Target, a pyridoxamine 5'-phosphate oxidase family protein from Propioniciclava: MIPGYFVTIDADECLRLLGEGTIGRVAWVSSRGLQVLPVSYTLVGDAVVFTVAEGTILGELSRPTKVAFEVDDLDTQTATGWSVLAQGETTPFAGDKEALKSLPWVPGHQDIPIAVELSFLAGRSVSAESD

Starting minibinder: SYRERVLEILRGSPGGLSPEEFAELIERSGIKYTAIYFLYLRLLERGFSPETAARILARMIRAKLERDAASGGPVSPREALRILRRIAREEAQ

Modelled complex:
């Protein structure tokens, strides 16, 4: 049992918080061991969407891969904030490409849009204050 | 939005400030609306009524602004939480 310095966040609220974030961390068991890497993302419906570049370790995610995805935001004035853990499997993004306009783009690179349809969400508030 | 939720929480706070005036104080304090919201939920879990929890947070925001002004910049997170704990103890009195 974790001490009483956090509050569990329900799934609807987790989605709302994910919709407010812009950078998260994707984690998976890669060809080079366990990886955790930051990505810019957007939320499309209930799916996390980001792009990967072919030829990078992230490019492995263009094939179906089980991933964890985490977003947090901590207020530096009070050391209080939230963390959302999401899990799912990567698939090619097949939605409206207009949804991708907020994601970074590099001319001359092949960026592959990836969707993670979320099968699990868990959120918690975080605070440095002890009881 | 968390802004809307926090302003609704503070709507009934004593001290005569409108929600818009509280929004200005919060934004000047630099504290994120999500942090205020989750601190409110923690106060509820500790047994404070919604009205008392809102009053504690409103007082904390003002006290932090006064301490920031006196120190020439934002107080540490530890000091900000010390202010919150002091006010919560006073309100539990």

Every structure and outcome here is computed, and no binding has been measured.

## Candidate 1

The starting design is the first reference. In helix 3, its R42 forms a salt bridge with target E129 and a hydrogen bond with S127, while its R46 pairs with target E129 and D131. Does the R42->E, R46->E variant lose affinity?

Prediction: Yes, affinity is lost, and no reliable pose emerges. Two new negative charges probably repel this acidic stretch of the target.

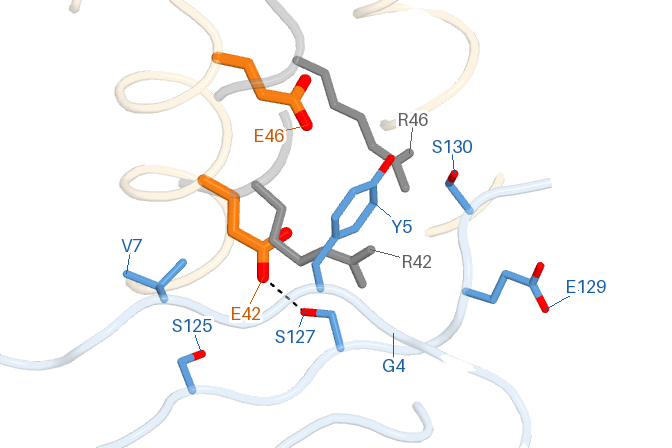
R42->E and R46->E near target Y5, S127 and E129, with old side chains gray, new ones orange and target residues blue. Here and below, any dashes link polar atoms that lie close in one sampled model; only those that persist from model to model count as bonds in the text.

## Candidate 2

Binder R5, in helix 1, pairs with target E13, loop residue K32 with target D73, and R42 with target E129. Do R5->H, K32->E and R42->L reduce affinity?

Prediction: Yes, sharply, and the binder's placement becomes uncertain. Removing three salt bridges while putting an acid beside target D73 may be too much at once.

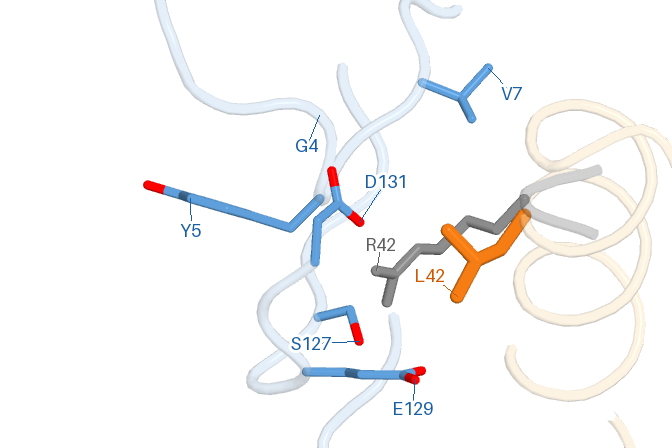
R42->L overlaid on the reference pose, near target Y5, S127 and E129.

## Candidate 3

Binder K32 contacts target D73 and D75, and binder A35, in helix 3, rests against target D75 and T80. Would the K32->Q, A35->G variant bind better or worse?

Prediction: Worse than the reference, with no dependable pose. Glutamine gives up the charge pair, and glycine removes a methyl group and may loosen the helix. Either could be responsible.

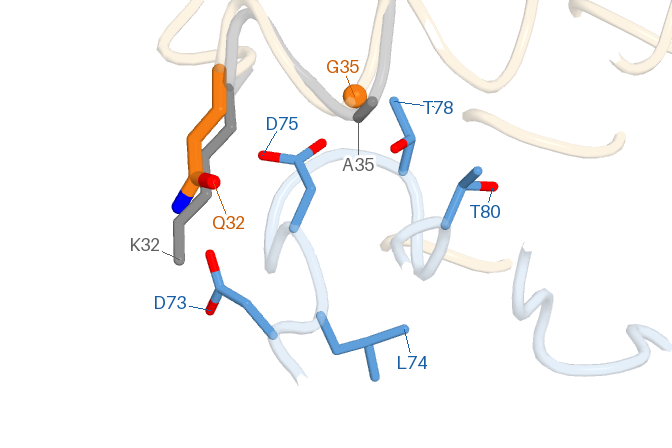
K32->Q and A35->G beside target D73, D75 and T80.

## Candidate 4

Binder loop residue I31 lies against target Q77 and T78, while R42 reaches target Y5, S127 and E129. Do I31->L and R42->Q compromise binding?

Prediction: Yes, severely, leaving the complex poorly defined. Leucine's different branching may fit the target loop badly, but that cannot be separated from the change at 42.

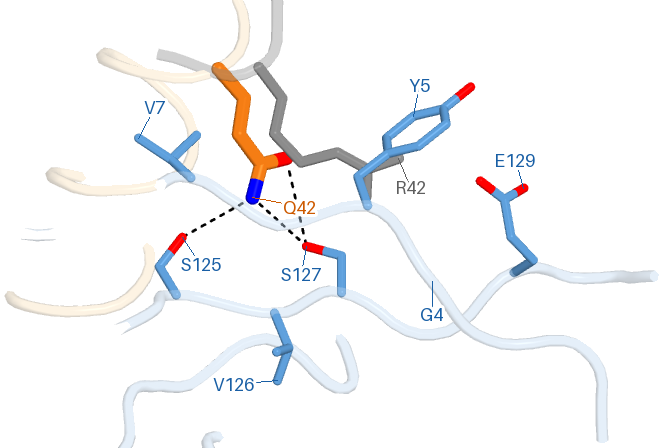
R42->Q near target Y5, S127 and E129.

## Candidate 5

Binder F38, in helix 3, sits against target I9, W82 and S125, and binder M60, in helix 4, grazes target T78. Which binds more strongly, the reference or the F38->S, M60->L variant?

Prediction: The reference, by a wide margin. The variant has no trustworthy pose. Serine may be too short to reach target W82, though M60->L could also contribute.

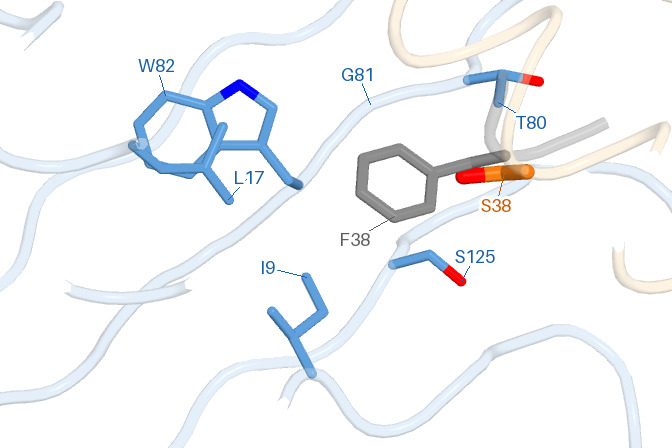
F38->S overlaid on the reference pose, near target I9, W82 and S125.

## Candidate 6

Binder F38 covers target I9 and W82, and binder R46 forms salt bridges with target E129 and D131. Is F38->Q with R46->Q affinity-enhancing, affinity-reducing or neutral?

Prediction: Affinity-reducing, with an unsettled binding mode. The pair gives up both an aromatic ring and a charge, and which loss matters here is unclear.

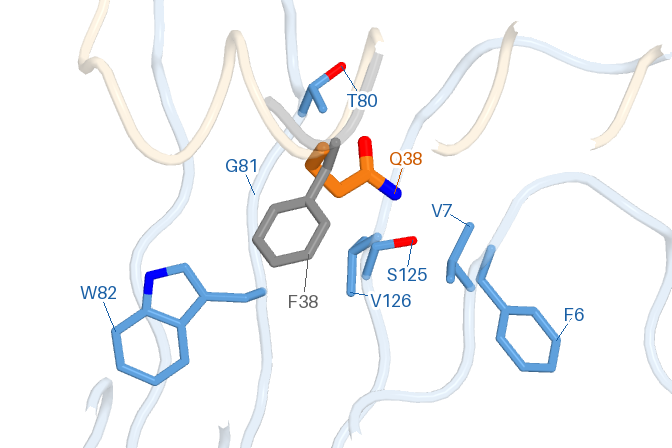
F38->Q overlaid on the reference pose, near target T80, W82 and S125.

## Candidate 7

Binder R5 pairs with target E13 but lies near the like-charged target R16. Binder R42 engages target S127 and E129, and binder R78, in helix 5, has no lasting contact. Does the R5->H, R42->Q, R78->N variant lose affinity?

Prediction: No, it gains affinity and becomes the reference. H5 hydrogen-bonds to target E13 and lies against R16, plausibly easing repulsion. Q42 keeps a hydrogen bond to target S127, N78 brushes target E129, and K32 gains a hydrogen bond to the backbone of target L74. H5 and Q42 each appeared in an earlier losing candidate, so their effects seem to depend on the accompanying mutations.

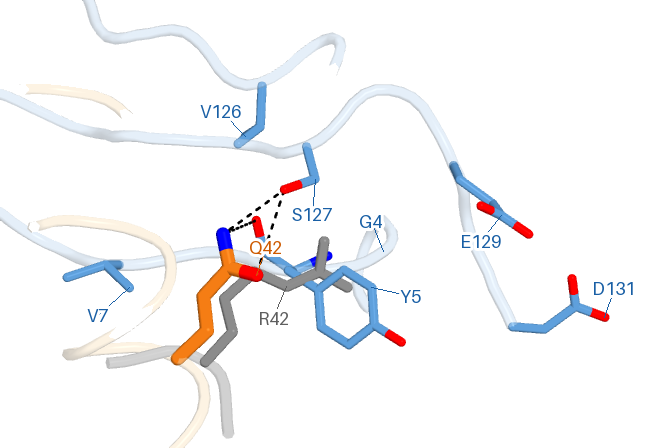
R42->Q near target Y5, S127 and E129.

## Candidate 8

Binder Y2, in helix 1, hydrogen-bonds to target E13 and lies across L17 and E20. Binder Y37, in helix 3, just reaches target E13. Do Y2->H and Y37->H reduce affinity?

Prediction: Yes, greatly, and no convincing pose remains. The smaller, more polar ring at position 2 probably covers the target helix less well, although Y37->H may share the cost.

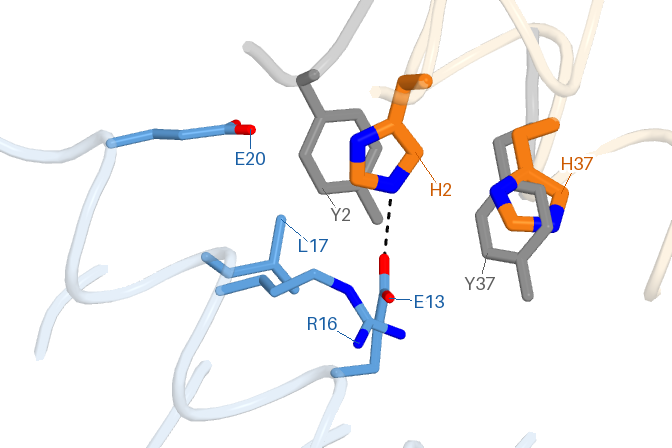
Y2->H and Y37->H beside target E13, R16, L17 and E20.

## Candidate 9

Binder I9, in helix 1, makes no regular target contact. Binder R46 now only skims target Y5, without its original salt bridges. Would the I9->L, R46->E variant bind better or worse?

Prediction: Better than the reference, so both mutations are kept. Neither new residue touches the target consistently, and binder L41 loses contact with target V7, so contacts do not explain the gain. Unlike in candidate 1, R46 has no salt bridge to lose, which may make glutamate tolerable.

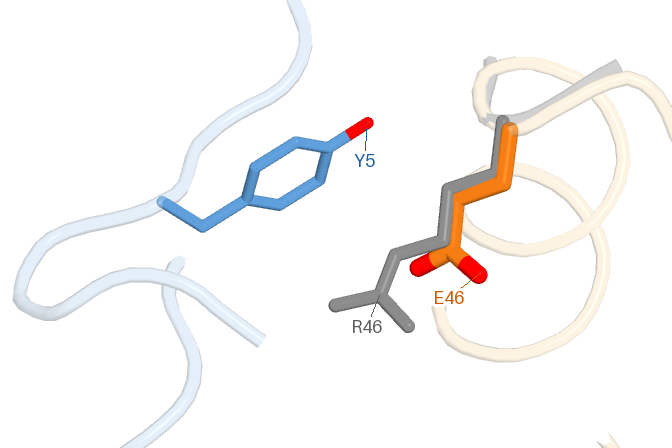
R46->E near target Y5.

## Candidate 10

Binder L39, in helix 3, fits against target T78 and T80, and binder P77, in helix 5, against target Q77, T78 and A79. Do L39->F and P77->N compromise binding?

Prediction: Yes, badly, and the binder cannot be placed reliably. Phenylalanine may crowd the threonines, while asparagine brings a polar group into a close-fitting site.

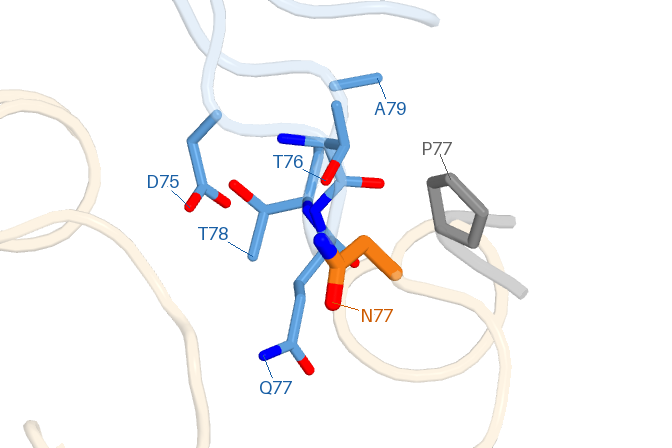
P77->N overlaid on the reference pose, near target Q77, T78 and A79.

## Candidate 11

Binder F38 touches target I9, L17, W82 and S125, and binder P77 meets target Q77 through A79. Which binds more strongly, the reference or the F38->Q, P77->A variant?

Prediction: The reference, by far, and the variant's pose is uncertain. Shrinking two contact residues together may cost too much packing in this background, which says little about either alone.

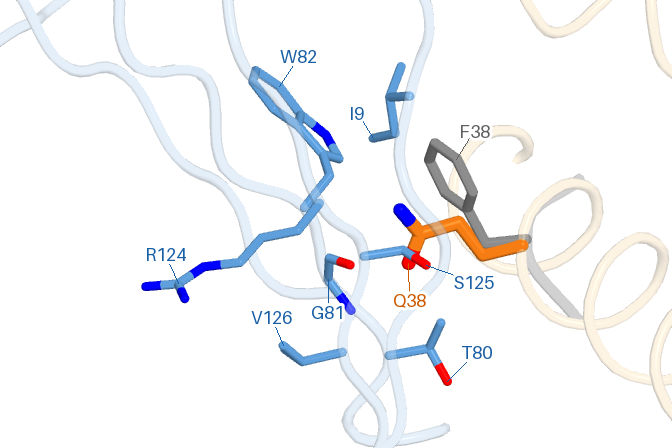
F38->Q overlaid on the reference pose, near target I9, W82 and S125.

## Candidate 12

Binder Y2 hydrogen-bonds to target E13 and covers R16, L17 and E20. Binder loop residue P74 grazes target Q77. Is Y2->D with P74->Q affinity-enhancing, affinity-reducing or neutral?

Prediction: Strongly affinity-reducing. D2 forms a salt bridge with target R16 but sits near the like-charged E20, and Q74 hydrogen-bonds to target Q77. These new bonds apparently cannot make up for tyrosine's broad contact.

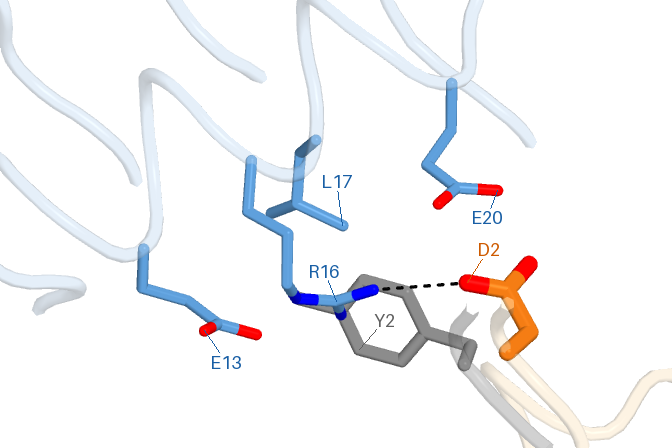
Y2->D beside target E13, R16, L17 and E20.

## Candidate 13

Binder E45, in helix 3, leans on target V7, and binder K64, in helix 4, hydrogen-bonds to target Q77. Does the E45->D, K64->E variant lose affinity?

Prediction: Yes, a great deal, with no clear pose. Aspartate may fall short of target V7, and glutamate cannot donate lysine's hydrogen bond. It also adds negative charge facing an acidic target.

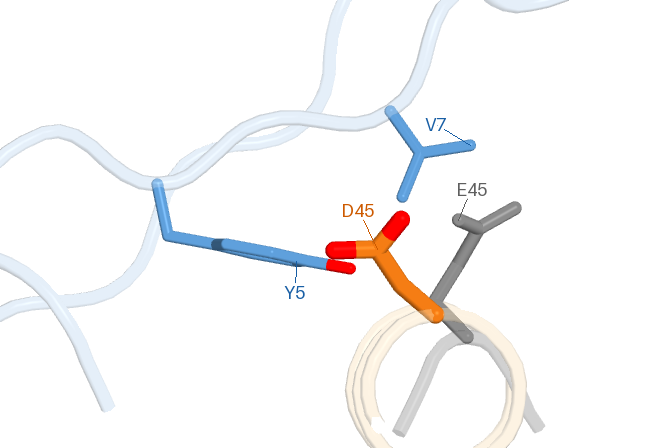
E45->D overlaid on the reference pose, near target Y5 and V7.

## Candidate 14

Binder D68, in helix 4, lightly touches target Q77, while binder L84, in helix 5, has no persistent target contact. Do D68->H and L84->V reduce affinity?

Prediction: Yes, markedly. Neither new residue holds a target contact, and binder A80 replaces P77 against target T78. That hints at a shift in helix 5, perhaps because valine suits helices less well, but the contacts leave so large a loss unexplained.

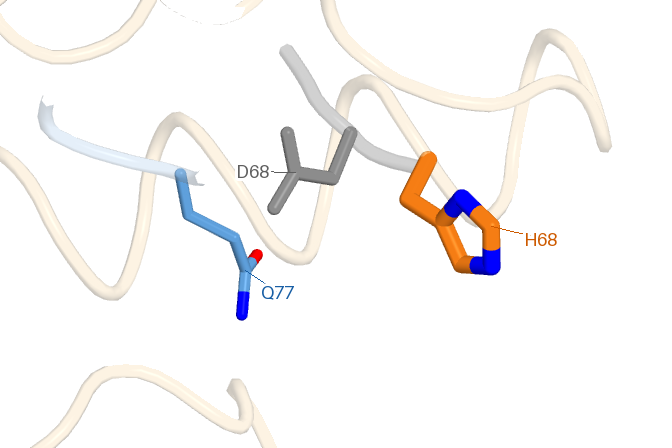
D68->H near target Q77.

## Candidate 15

Binder F38 lies against target I9, L17, W82 and S125, and binder D68 is at the edge of target Q77. Would the F38->Q, D68->E variant bind better or worse?

Prediction: Better, making it the new reference. Q38 packs against target T80 and W82 and hydrogen-bonds to S125, while E68 still only brushes target Q77. Binder Q42 adds contacts with target V7 and S125, and binder T34 reaches target L17, though binder S29 and G30 lose backbone hydrogen bonds to target Q77. Glutamine seems to suit this partly polar site, but it has lost twice with other partners, so the credit belongs to the combination.

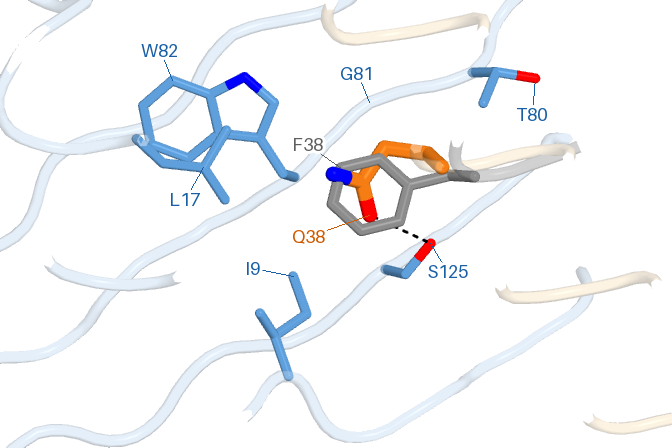
F38->Q near target T80, W82 and S125.

## Candidate 16

Binder Q38 meets target T80, W82 and S125, and binder L39 meets target T78 and T80. Do Q38->N and L39->F compromise binding?

Prediction: Yes, heavily, and the pose becomes unreliable. Asparagine is one carbon shorter and may miss target S125. F39 appears in a second large loss, consistent with crowding, though it is never tested alone.

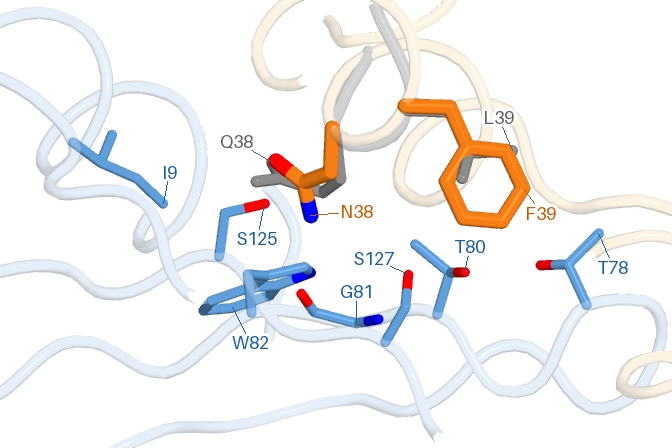
Q38->N and L39->F overlaid on the reference pose, near target T78, T80, W82 and S125.

## Candidate 17

Binder Y40, in helix 3, has no stable target contact, and binder P77 rests on target T78 and A79. Which binds more strongly, the reference or the Y40->R, P77->A variant?

Prediction: The variant appears stronger and becomes the reference. A77 keeps both contacts, R40 makes no lasting one, and binder L41 takes over from Q42 against target V7. Alanine seems to fit here despite candidate 11, but the contacts do not show why the pair helps.

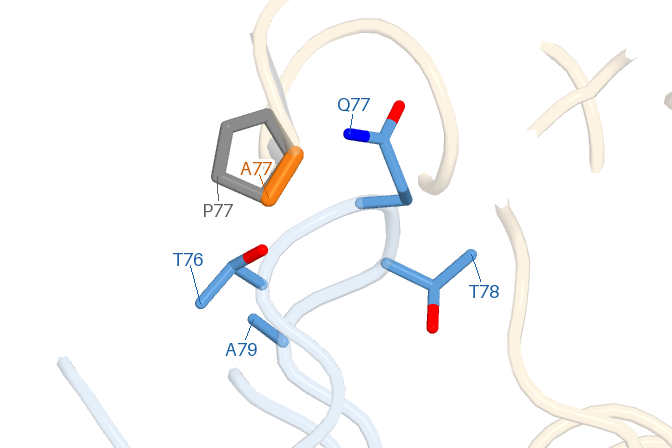
P77->A beside target T78 and A79.

## Candidate 18

Binder H5 contacts target E13 and R16, binder E45 touches target V7, and binder A77 sits against target T78 and A79. Is the set H5->W, E45->W and A77->L affinity-enhancing, affinity-reducing or neutral?

Prediction: Strongly affinity-reducing, with no credible pose. All three side chains grow, and any of them could obstruct a close approach.

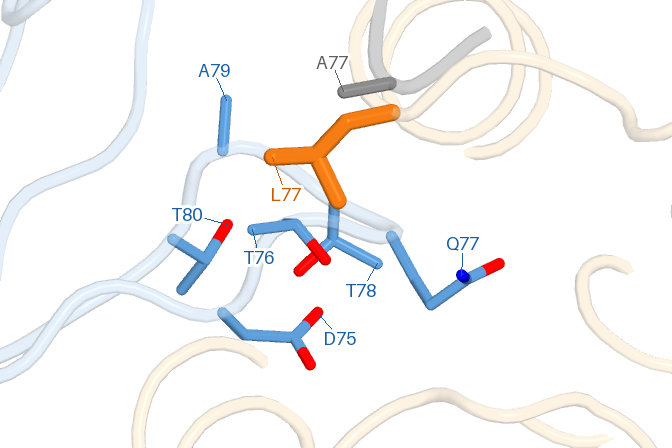
A77->L overlaid on the reference pose, near target Q77, T78 and A79.

## Candidate 19

Binder T34, in helix 3, touches target L17, and binder A77 touches target T78 and A79. Does the T34->V, A77->M variant lose affinity?

Prediction: Yes, substantially, and the complex is ill-defined. Valine keeps threonine's shape but lacks its hydroxyl. Methionine is much longer than alanine, making crowding at 77 a plausible cause.

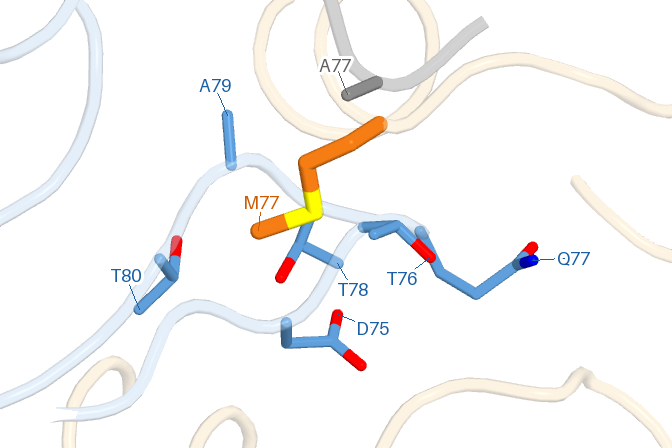
A77->M overlaid on the reference pose, near target Q77, T78 and A79.

## What the predictions favor

The best design is candidate 17, which has a confidently modelled interface and is predicted to bind far better than the start. It carries R5->H, I9->L, F38->Q, Y40->R, R42->Q, R46->E, D68->E, P77->A and R78->N.

Final sequence: SYREHVLELLRGSPGGLSPEEFAELIERSGIKYTAIYQLRLQLLEEGFSPETAARILARMIRAKLEREAASGGPVSANEALRILRRIAREEAQ

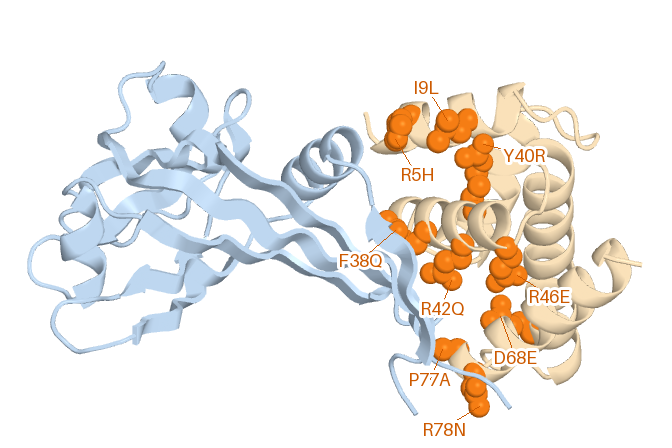
The whole final complex, with the target pale blue, the binder pale orange and side chains that differ from the start as orange spheres.

Mutations always come in groups, so preferences at single positions are inferences. Against the target's helix, the predictions favor tyrosine at binder position 2 and histidine at 5, both hydrogen-bonding to target E13. Along the target's strands, they favor glutamines at binder 38 and 42, long enough to pack against target W82 and Y5 respectively and polar enough to bond to S125 and S127. Binder L41 and E45 cover target V7.

Around target D73 to T80, the favored binder keeps a positive K32 for the salt bridge and K64 as a hydrogen-bond donor. It packs there with aliphatic I31, L39 and L81, and with small alanines at 35 and 77.

The predictions argue against losing the tyrosine at binder position 2, placing acids at 32 or 64, shortening 38 to serine or asparagine, and adding bulk at 39 or 77. Context matters too: Q38, Q42 and A77 each appear in a losing candidate before joining a winning one.